Mutations in a minibinder against a Pseudomonas histidine kinase

The target was a histidine kinase from Pseudomonas, represented by this sequence: MLNGNEWQQLHAEFLSDTQTLMCRADECLSHLELISDDRDAMECLLTTLQHIAGEADTHGVETVSGFARQLRYLLYFAHAAGQLQPKALHTLKCCFELMAWQLELIDPQTGSLALDDCEQRDLLDAFACQCGAGTRAHNVAVNPGWTVSGGKYDGLAPERADHREAP

The starting design was a 78-residue minibinder: SPEEREERFFEELTARLREEIREVYEMYRRGDPGWSERLREVLEEHRREIAGYSSELARLLRAALDRFDYLRRKLASR

A model of the two together, with the target as the first chain:
Amino acid sequence: MLNGNEWQQLHAEFLSDTQTLMCRADECLSHLELISDDRDAMECLLTTLQHIAGEADTHGVETVSGFARQLRYLLYFAHAAGQLQPKALHTLKCCFELMAWQLELIDPQTGSLALDDCEQRDLLDAFACQCGAGTRAHNVAVNPGWTVSGGKYDGLAPERADHREAP
Amino acid sequence: SPEEREERFFEELTARLREEIREVYEMYRRGDPGWSERLREVLEEHRREIAGYSSELARLLRAALDRFDYLRRKLASR
Repeated sequence: MLNGNEWQQLHAEFLSDTQTLMCRADECLSHLELISDDRDAMECLLTTLQHIAGEADTHGVETVSGFARQLRYLLYFAHAAGQLQPKALHTLKCCFELMAWQLELIDPQTGSLALDDCEQRDLLDAFACQCGAGTRAHNVAVNPGWTVSGGKYDGLAPERADHREAP
Repeated sequence: SPEEREERFFEELTARLREEIREVYEMYRRGDPGWSERLREVLEEHRREIAGYSSELARLLRAALDRFDYLRRKLASR
């Protein structure tokens, strides 16, 4: 059973731990700017995203956990296909910037995020497009998760979020 | 009790900070160039309000202010 002080300490530890992971990601992204096919940096990013998703899931912040998992999924296939194009790397950096804001803006009591999740979807769509544009000829892949025709990103939400009208 | 009053003070201060930071994020999202200076002002105001406290609650809030300042500097330098 926790009082207000203990509650704040548990959430401060979560934020401190994830800040460490975000700093690690920043180092890996800097390496990728210098060496675009740095496989160690790519694998470090994949591992870091896995840890962020796990920490967020443990603390009940599904919006961040889901974002990190989807980004890791896309990055995994981009890594297997080769180096990231400059546009894809830039979009990846934007994803980590958004995640940094979201981690600091989570309501620690509810795990809810007051931010519009359309930005997550837009970035993930852009990253997927930028990674897929370089491999368009291989669309015969039998990946049941996201190659289903017409339903590729339906799990990301139909959009039309009511964020405009939300009071 | 004095302890309960301090806890409520920090709860209210934290709630206000979160609302102010949400407003700064909205400025950042829409490309308002004033977002960084506004965040700096918010953080300075909160540091002043807690400057006389040495409790664990004050220390935790200072750590949060430091994390936001780090984020501000990092994003503003891009």

All structures and outcomes described here were computational predictions, and none was measured at the bench.

In round 1, the R67K variant was predicted to bind less avidly than the starting design, which served as the baseline. R67, on the binder's third helix, had rested against target L15, Q19 and E104 and formed a salt bridge with E104. The variant could not be placed reliably on the target. Lysine kept the positive charge, so arginine's reach or its broad guanidinium group probably also mattered.

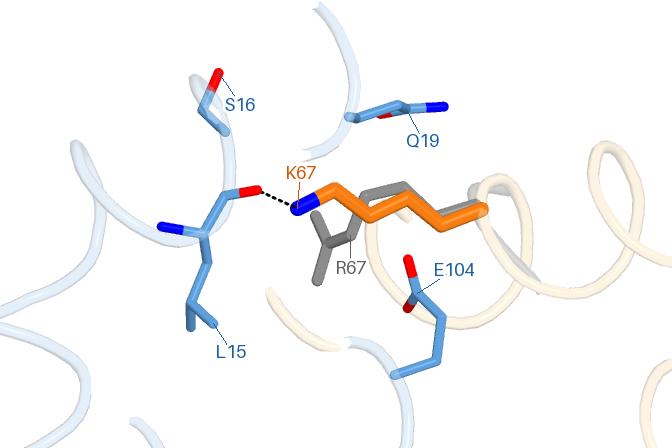
R67K, with the old side chain in gray, the new one in orange and target L15, S16, Q19 and E104 in blue. In every panel, a dashed line is a polar contact in that particular model; some don't hold up in repeat predictions, and the text doesn't count them.

In round 2, the computed effect of L57R was neutral. The third-helix leucine had touched target N5, whereas arginine found no lasting partner, suggesting that this contact contributed little. The mutation was not retained.

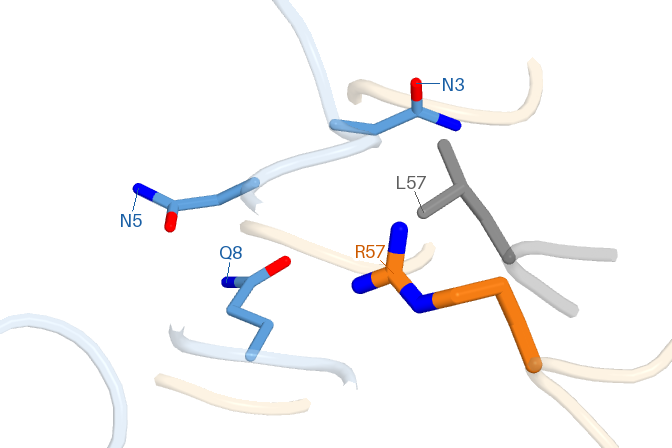
L57R with target N3, N5 and Q8.

Round 3 compared R67M with the baseline, and predicted binding was far worse. Methionine offered a long nonpolar chain but could not replace the salt bridge to target E104, and no dependable binding mode emerged.

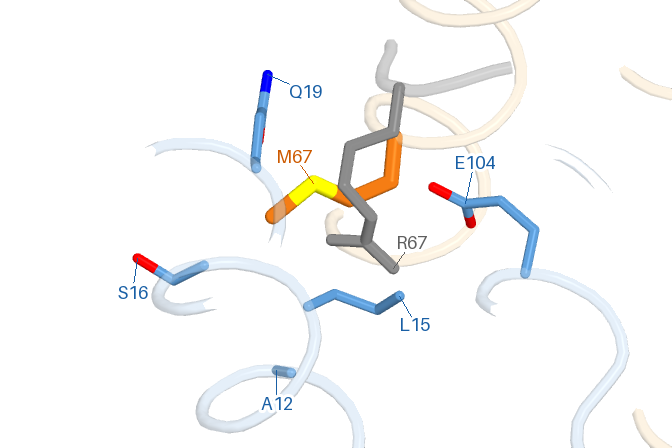
R67M with target A12, L15, S16, Q19 and E104.

In round 4, the modelled hold of Y28F/R67V was far looser than the baseline's. Phenylalanine lacked the hydroxyl with which Y28, on the binder's first helix, had hydrogen-bonded to target E97, while valine lacked arginine's length and charge. The variant's placement was uncertain, and the shares of the two mutations could not be separated.

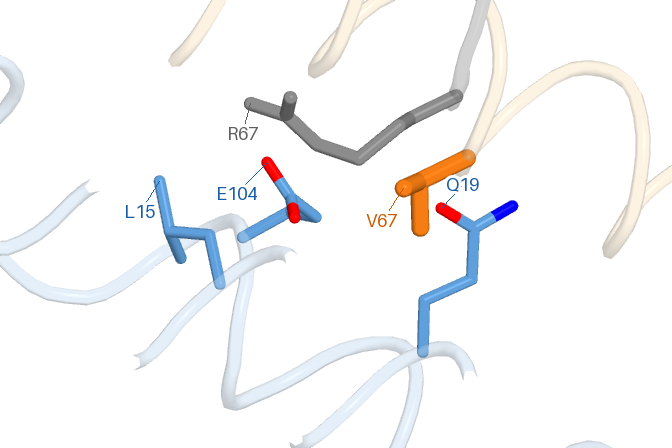
R67V with target L15, Q19 and E104.

In round 5, R18H was predicted to make the binder far stickier. The first-helix arginine had hydrogen-bonded to the backbone of target L105 and touched D107, whereas histidine lay against L105 and P108. Binder T14 gained contact with target N5 and P108, and binder E11 bonded to the backbone of target G4. The compact ring may have let the helix settle against these loops. This variant became the baseline.

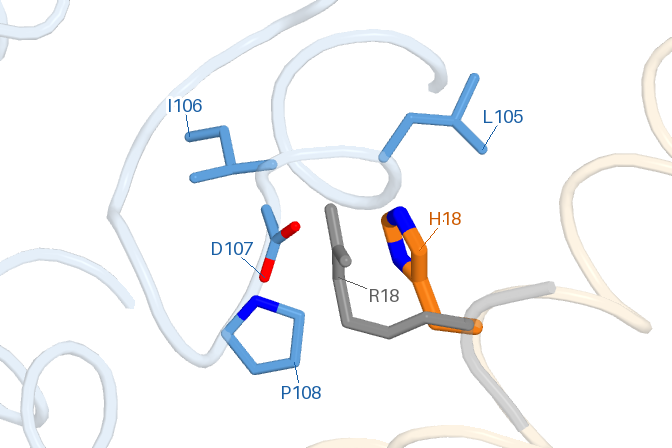
R18H with target L105, I106, D107 and P108.

In round 6, L60Q was expected to bind about as well as the baseline. On the third helix, leucine's contact with target Q9 gave way to a glutamine contact with target A12, apparently an even trade. Leucine was kept.

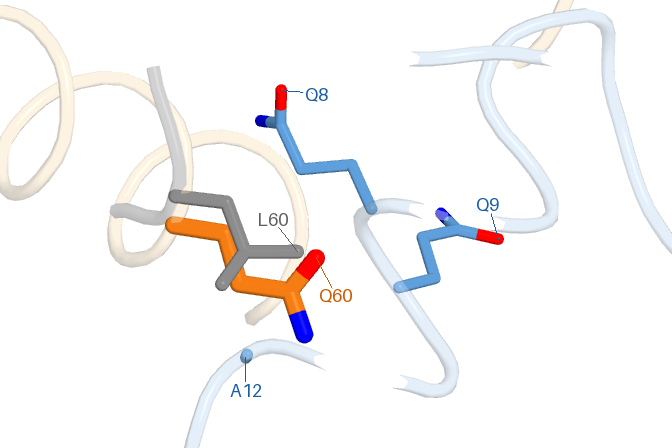
L60Q with target Q8, Q9 and A12.

In round 7, the predicted effect of I21L/L71W was favorable. Binder residue 21, on the first helix, only grazed target W101 and L105 in either form. On the third helix, L71 had met target A100 and W101, while tryptophan spanned Q19, M22 and A100 and hydrogen-bonded to Q19. The large indole ring with its NH donor was a plausible source of the gain, but neither mutation was tested alone. Both entered the baseline.

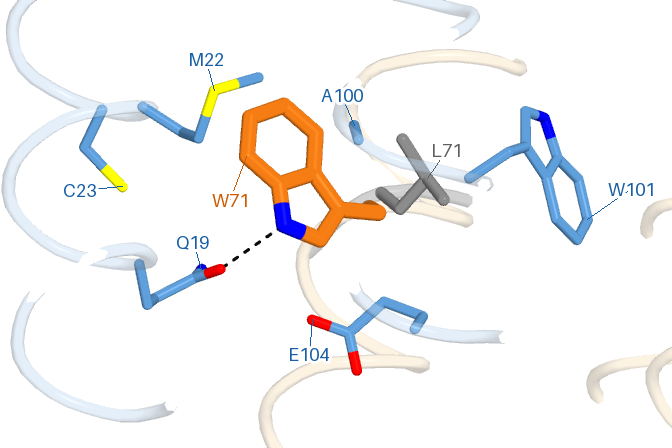
L71W with target Q19, M22, C23, A100, W101 and E104.

Round 8 set F68L against that baseline, and computed binding was better. Both side chains at this third-helix position leaned on target E104, so the contacts did not explain the gain. The smaller leucine may have fitted more easily one turn from binder W71. It was carried forward.

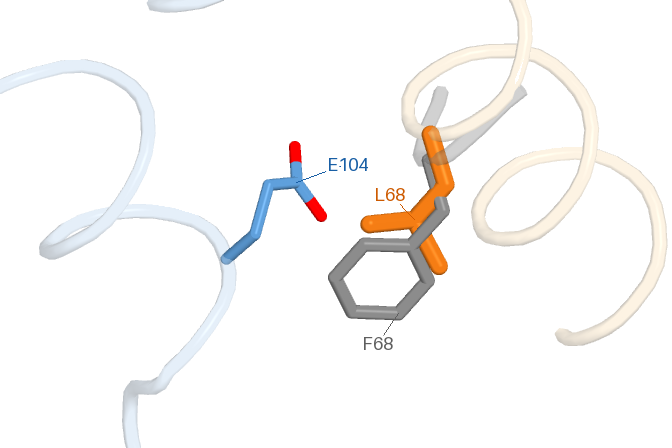
F68L with target E104.

In round 9, Y28R had a far looser predicted hold than the baseline. Arginine still touched target W101 and replaced tyrosine's hydrogen bond to target E97 with a salt bridge. The charge pair apparently could not make up for losing an aromatic ring beside the tryptophan. Binder E11 and T14 also lost contact with N3, G4 and N5 in the target's N-terminal loop.

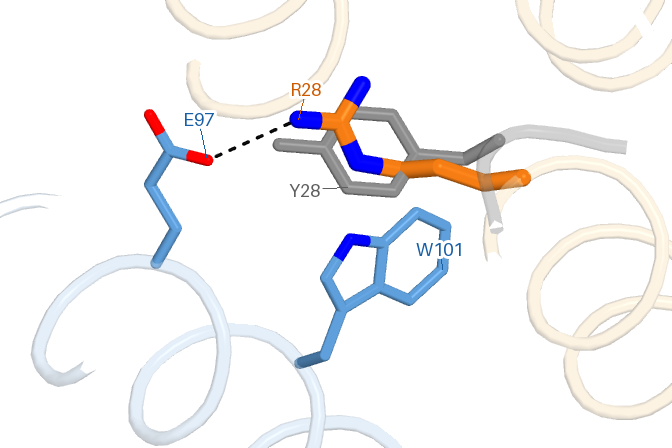
Y28R with target E97 and W101.

In round 10, L60N left the modelled binder no more or less sticky. Asparagine hydrogen-bonded to target Q9, which leucine had simply touched, so this position seemed to accept polar and nonpolar contact alike. The baseline was unchanged.

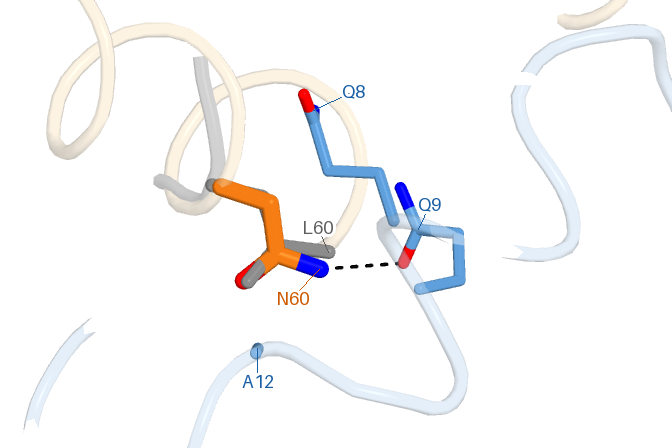
L60N with target Q8, Q9 and A12.

In round 11, L68Y was predicted to bind far less avidly than the baseline. Tyrosine touched target E104 as leucine had, although binder E11 and T14 withdrew from the target's N-terminal loop. Leucine had now outperformed both phenylalanine and tyrosine, which suggested that an aromatic ring fitted poorly here.

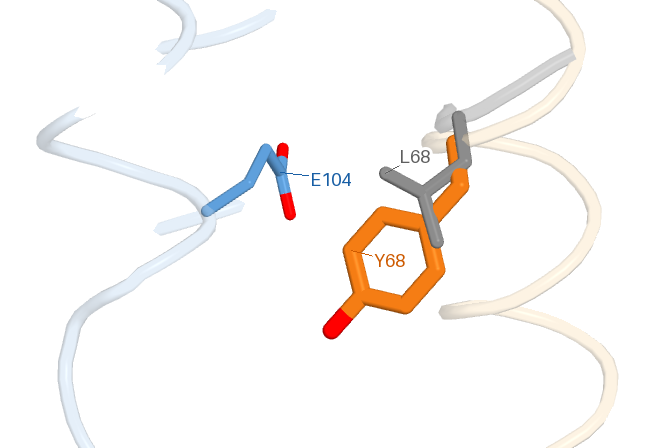
L68Y with target E104.

In round 12, the computed effect of Y70T was strongly detrimental. Y70 had reached from the binder's third helix to target C23, but threonine made no consistent contact, and the target's N-terminal loop was again released. The lost packing on C23, perhaps compounded by threonine's low helix propensity, was a likely cause.

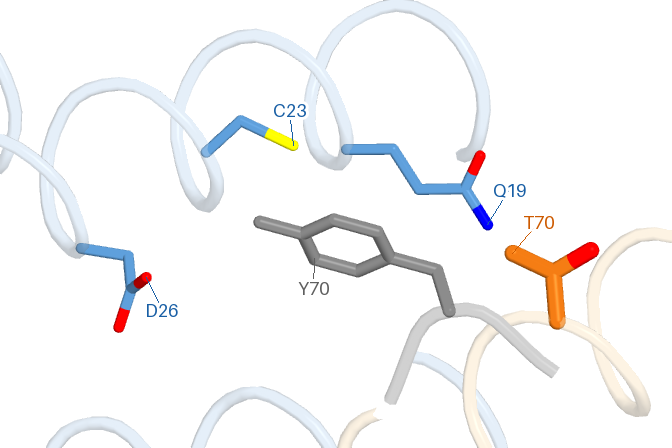
Y70T with target Q19, C23 and D26.

Round 13 tested Y70F/L75N, and predicted binding was far worse than the baseline's. Binder Y70 had touched target C23, and binder L75, further along the same helix, had lain against target E97 and W101. The variant had no reliable placement. A short polar amide was probably a poor neighbor for W101, but loss of the tyrosine hydroxyl could also have contributed.

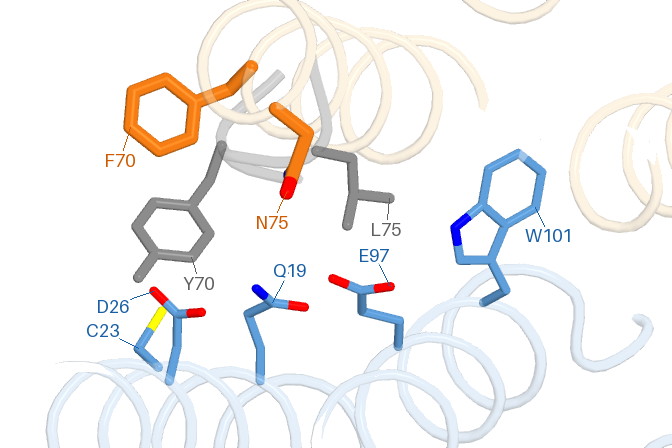
Y70F/L75N with target Q19, C23, D26, E97 and W101.

In round 14, the expected hold of Y25F/W71Y was far looser when judged against the baseline. Y25, on the binder's first helix, had nestled among target W101, L105 and L115 and hydrogen-bonded to E119, a bond phenylalanine could not make. Tyrosine at binder position 71 offered a smaller ring to target Q19, M22 and A100. The bound arrangement was uncertain, and either mutation or both could have been responsible.

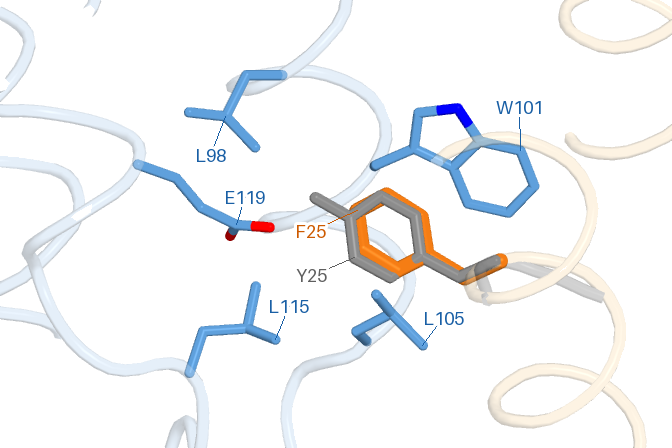
Y25F, with the variant laid onto the earlier design's pose, beside target L98, W101, L105, L115 and E119.

In round 15, R67Y was predicted to render the binder less sticky. Tyrosine spread across target Q19, M22, C23 and E104 but gave up the L15 contact and the E104 salt bridge. Ring packing may have offset part of that loss, yet no substitute tried here shared arginine's combination of charge, reach and a flat end group.

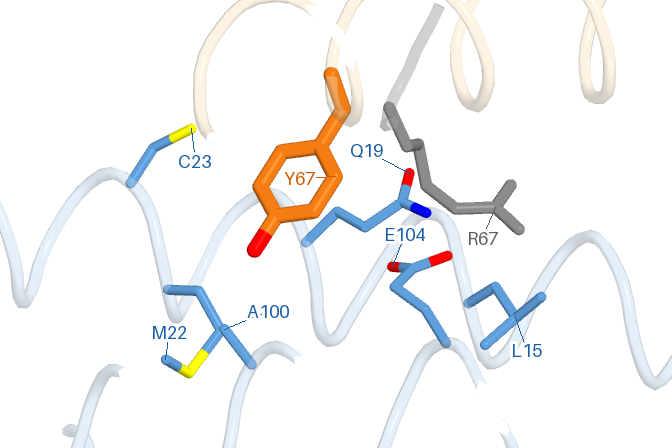
R67Y with target L15, Q19, M22, C23, A100 and E104.

In round 16, E7R was expected to bind about as well as the baseline, and it was not kept. Neither side chain at this first-helix position engaged the target consistently. Binder E11 and T14 lost their contacts with the target's N-terminal loop at no evident cost, so the same loss probably did not account for the declines in earlier rounds.

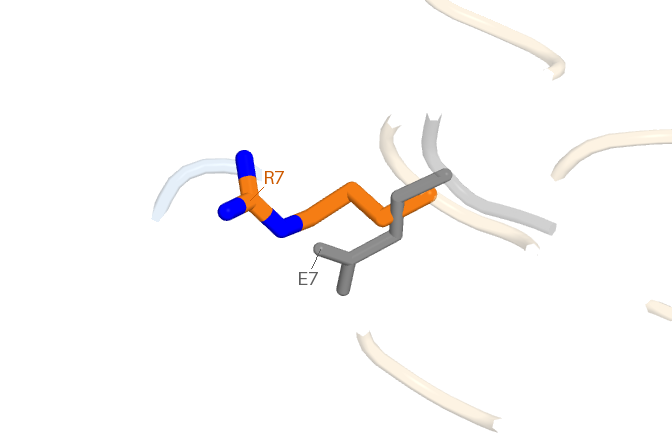
E7R, with no target residue close enough to be drawn.

In round 17, the predicted effect of Y28Q was strongly detrimental. Glutamine kept the hydrogen bond to target E97 and the contact with W101, and even added a hydrogen bond to W101, while the target's N-terminal loop again disengaged. As with arginine, polar interactions from a flexible chain seemed unable to replace tyrosine's rigid ring.

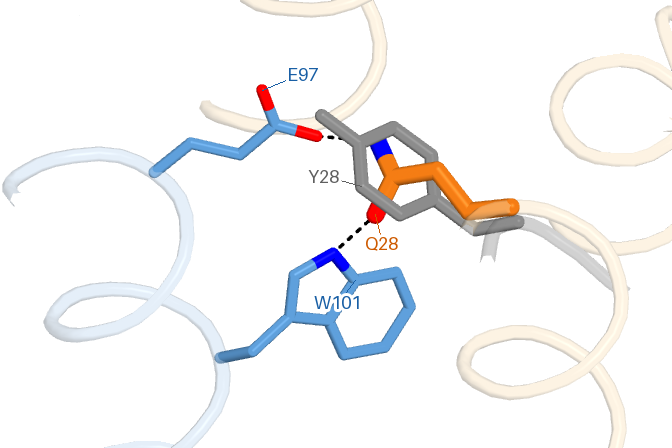
Y28Q with target E97 and W101.

The best design overall was the round 8 variant, R18H/I21L/F68L/L71W, which had a confidently modelled interface and was predicted to bind far better than the start. Its sequence was: SPEEREERFFEELTARLHEELREVYEMYRRGDPGWSERLREVLEEHRREIAGYSSELARLLRAALDRLDYWRRKLASR

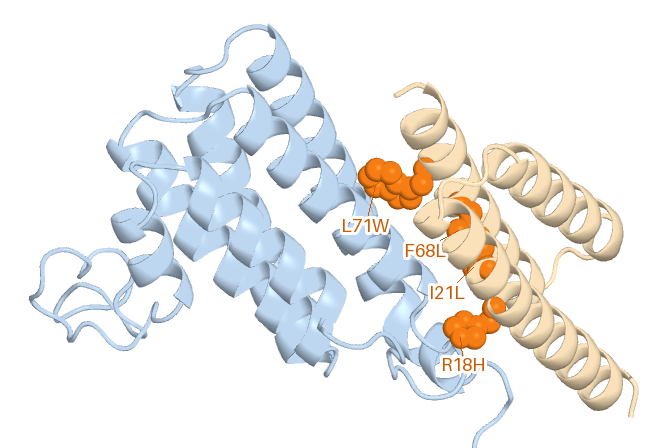
The whole final complex, with the target in pale blue, the binder in pale orange and the side chains that differ from the start as orange spheres.

Taken together, the predictions favored a binder that surrounded target W101 with aromatic and aliphatic side chains and gave the nearby acidic residues polar partners. On the binder's first helix, they preferred histidine at 18, against target L105 and P108, and tyrosine at 28, against target W101 and E97. On the third helix, they preferred arginine at 67 and leucine at 68, both meeting target E104, and tyrosine at 70, against target C23. Binder Y25, W71 and L75 also appeared valuable, although that evidence came only from paired mutations. Binder W35 touched target W101, and binder R29, K74 and R78 formed salt bridges among target E119, D26 and E97, but these positions were never varied.

Binder positions 7, 57 and 60 tolerated the polar or charged residues tried. The predictions argued against replacing binder R67, even with lysine, against an aromatic ring at 68 and against shortening 70 to threonine. At 28, they favored keeping the tyrosine ring even when a flexible side chain offered a salt bridge or an extra hydrogen bond.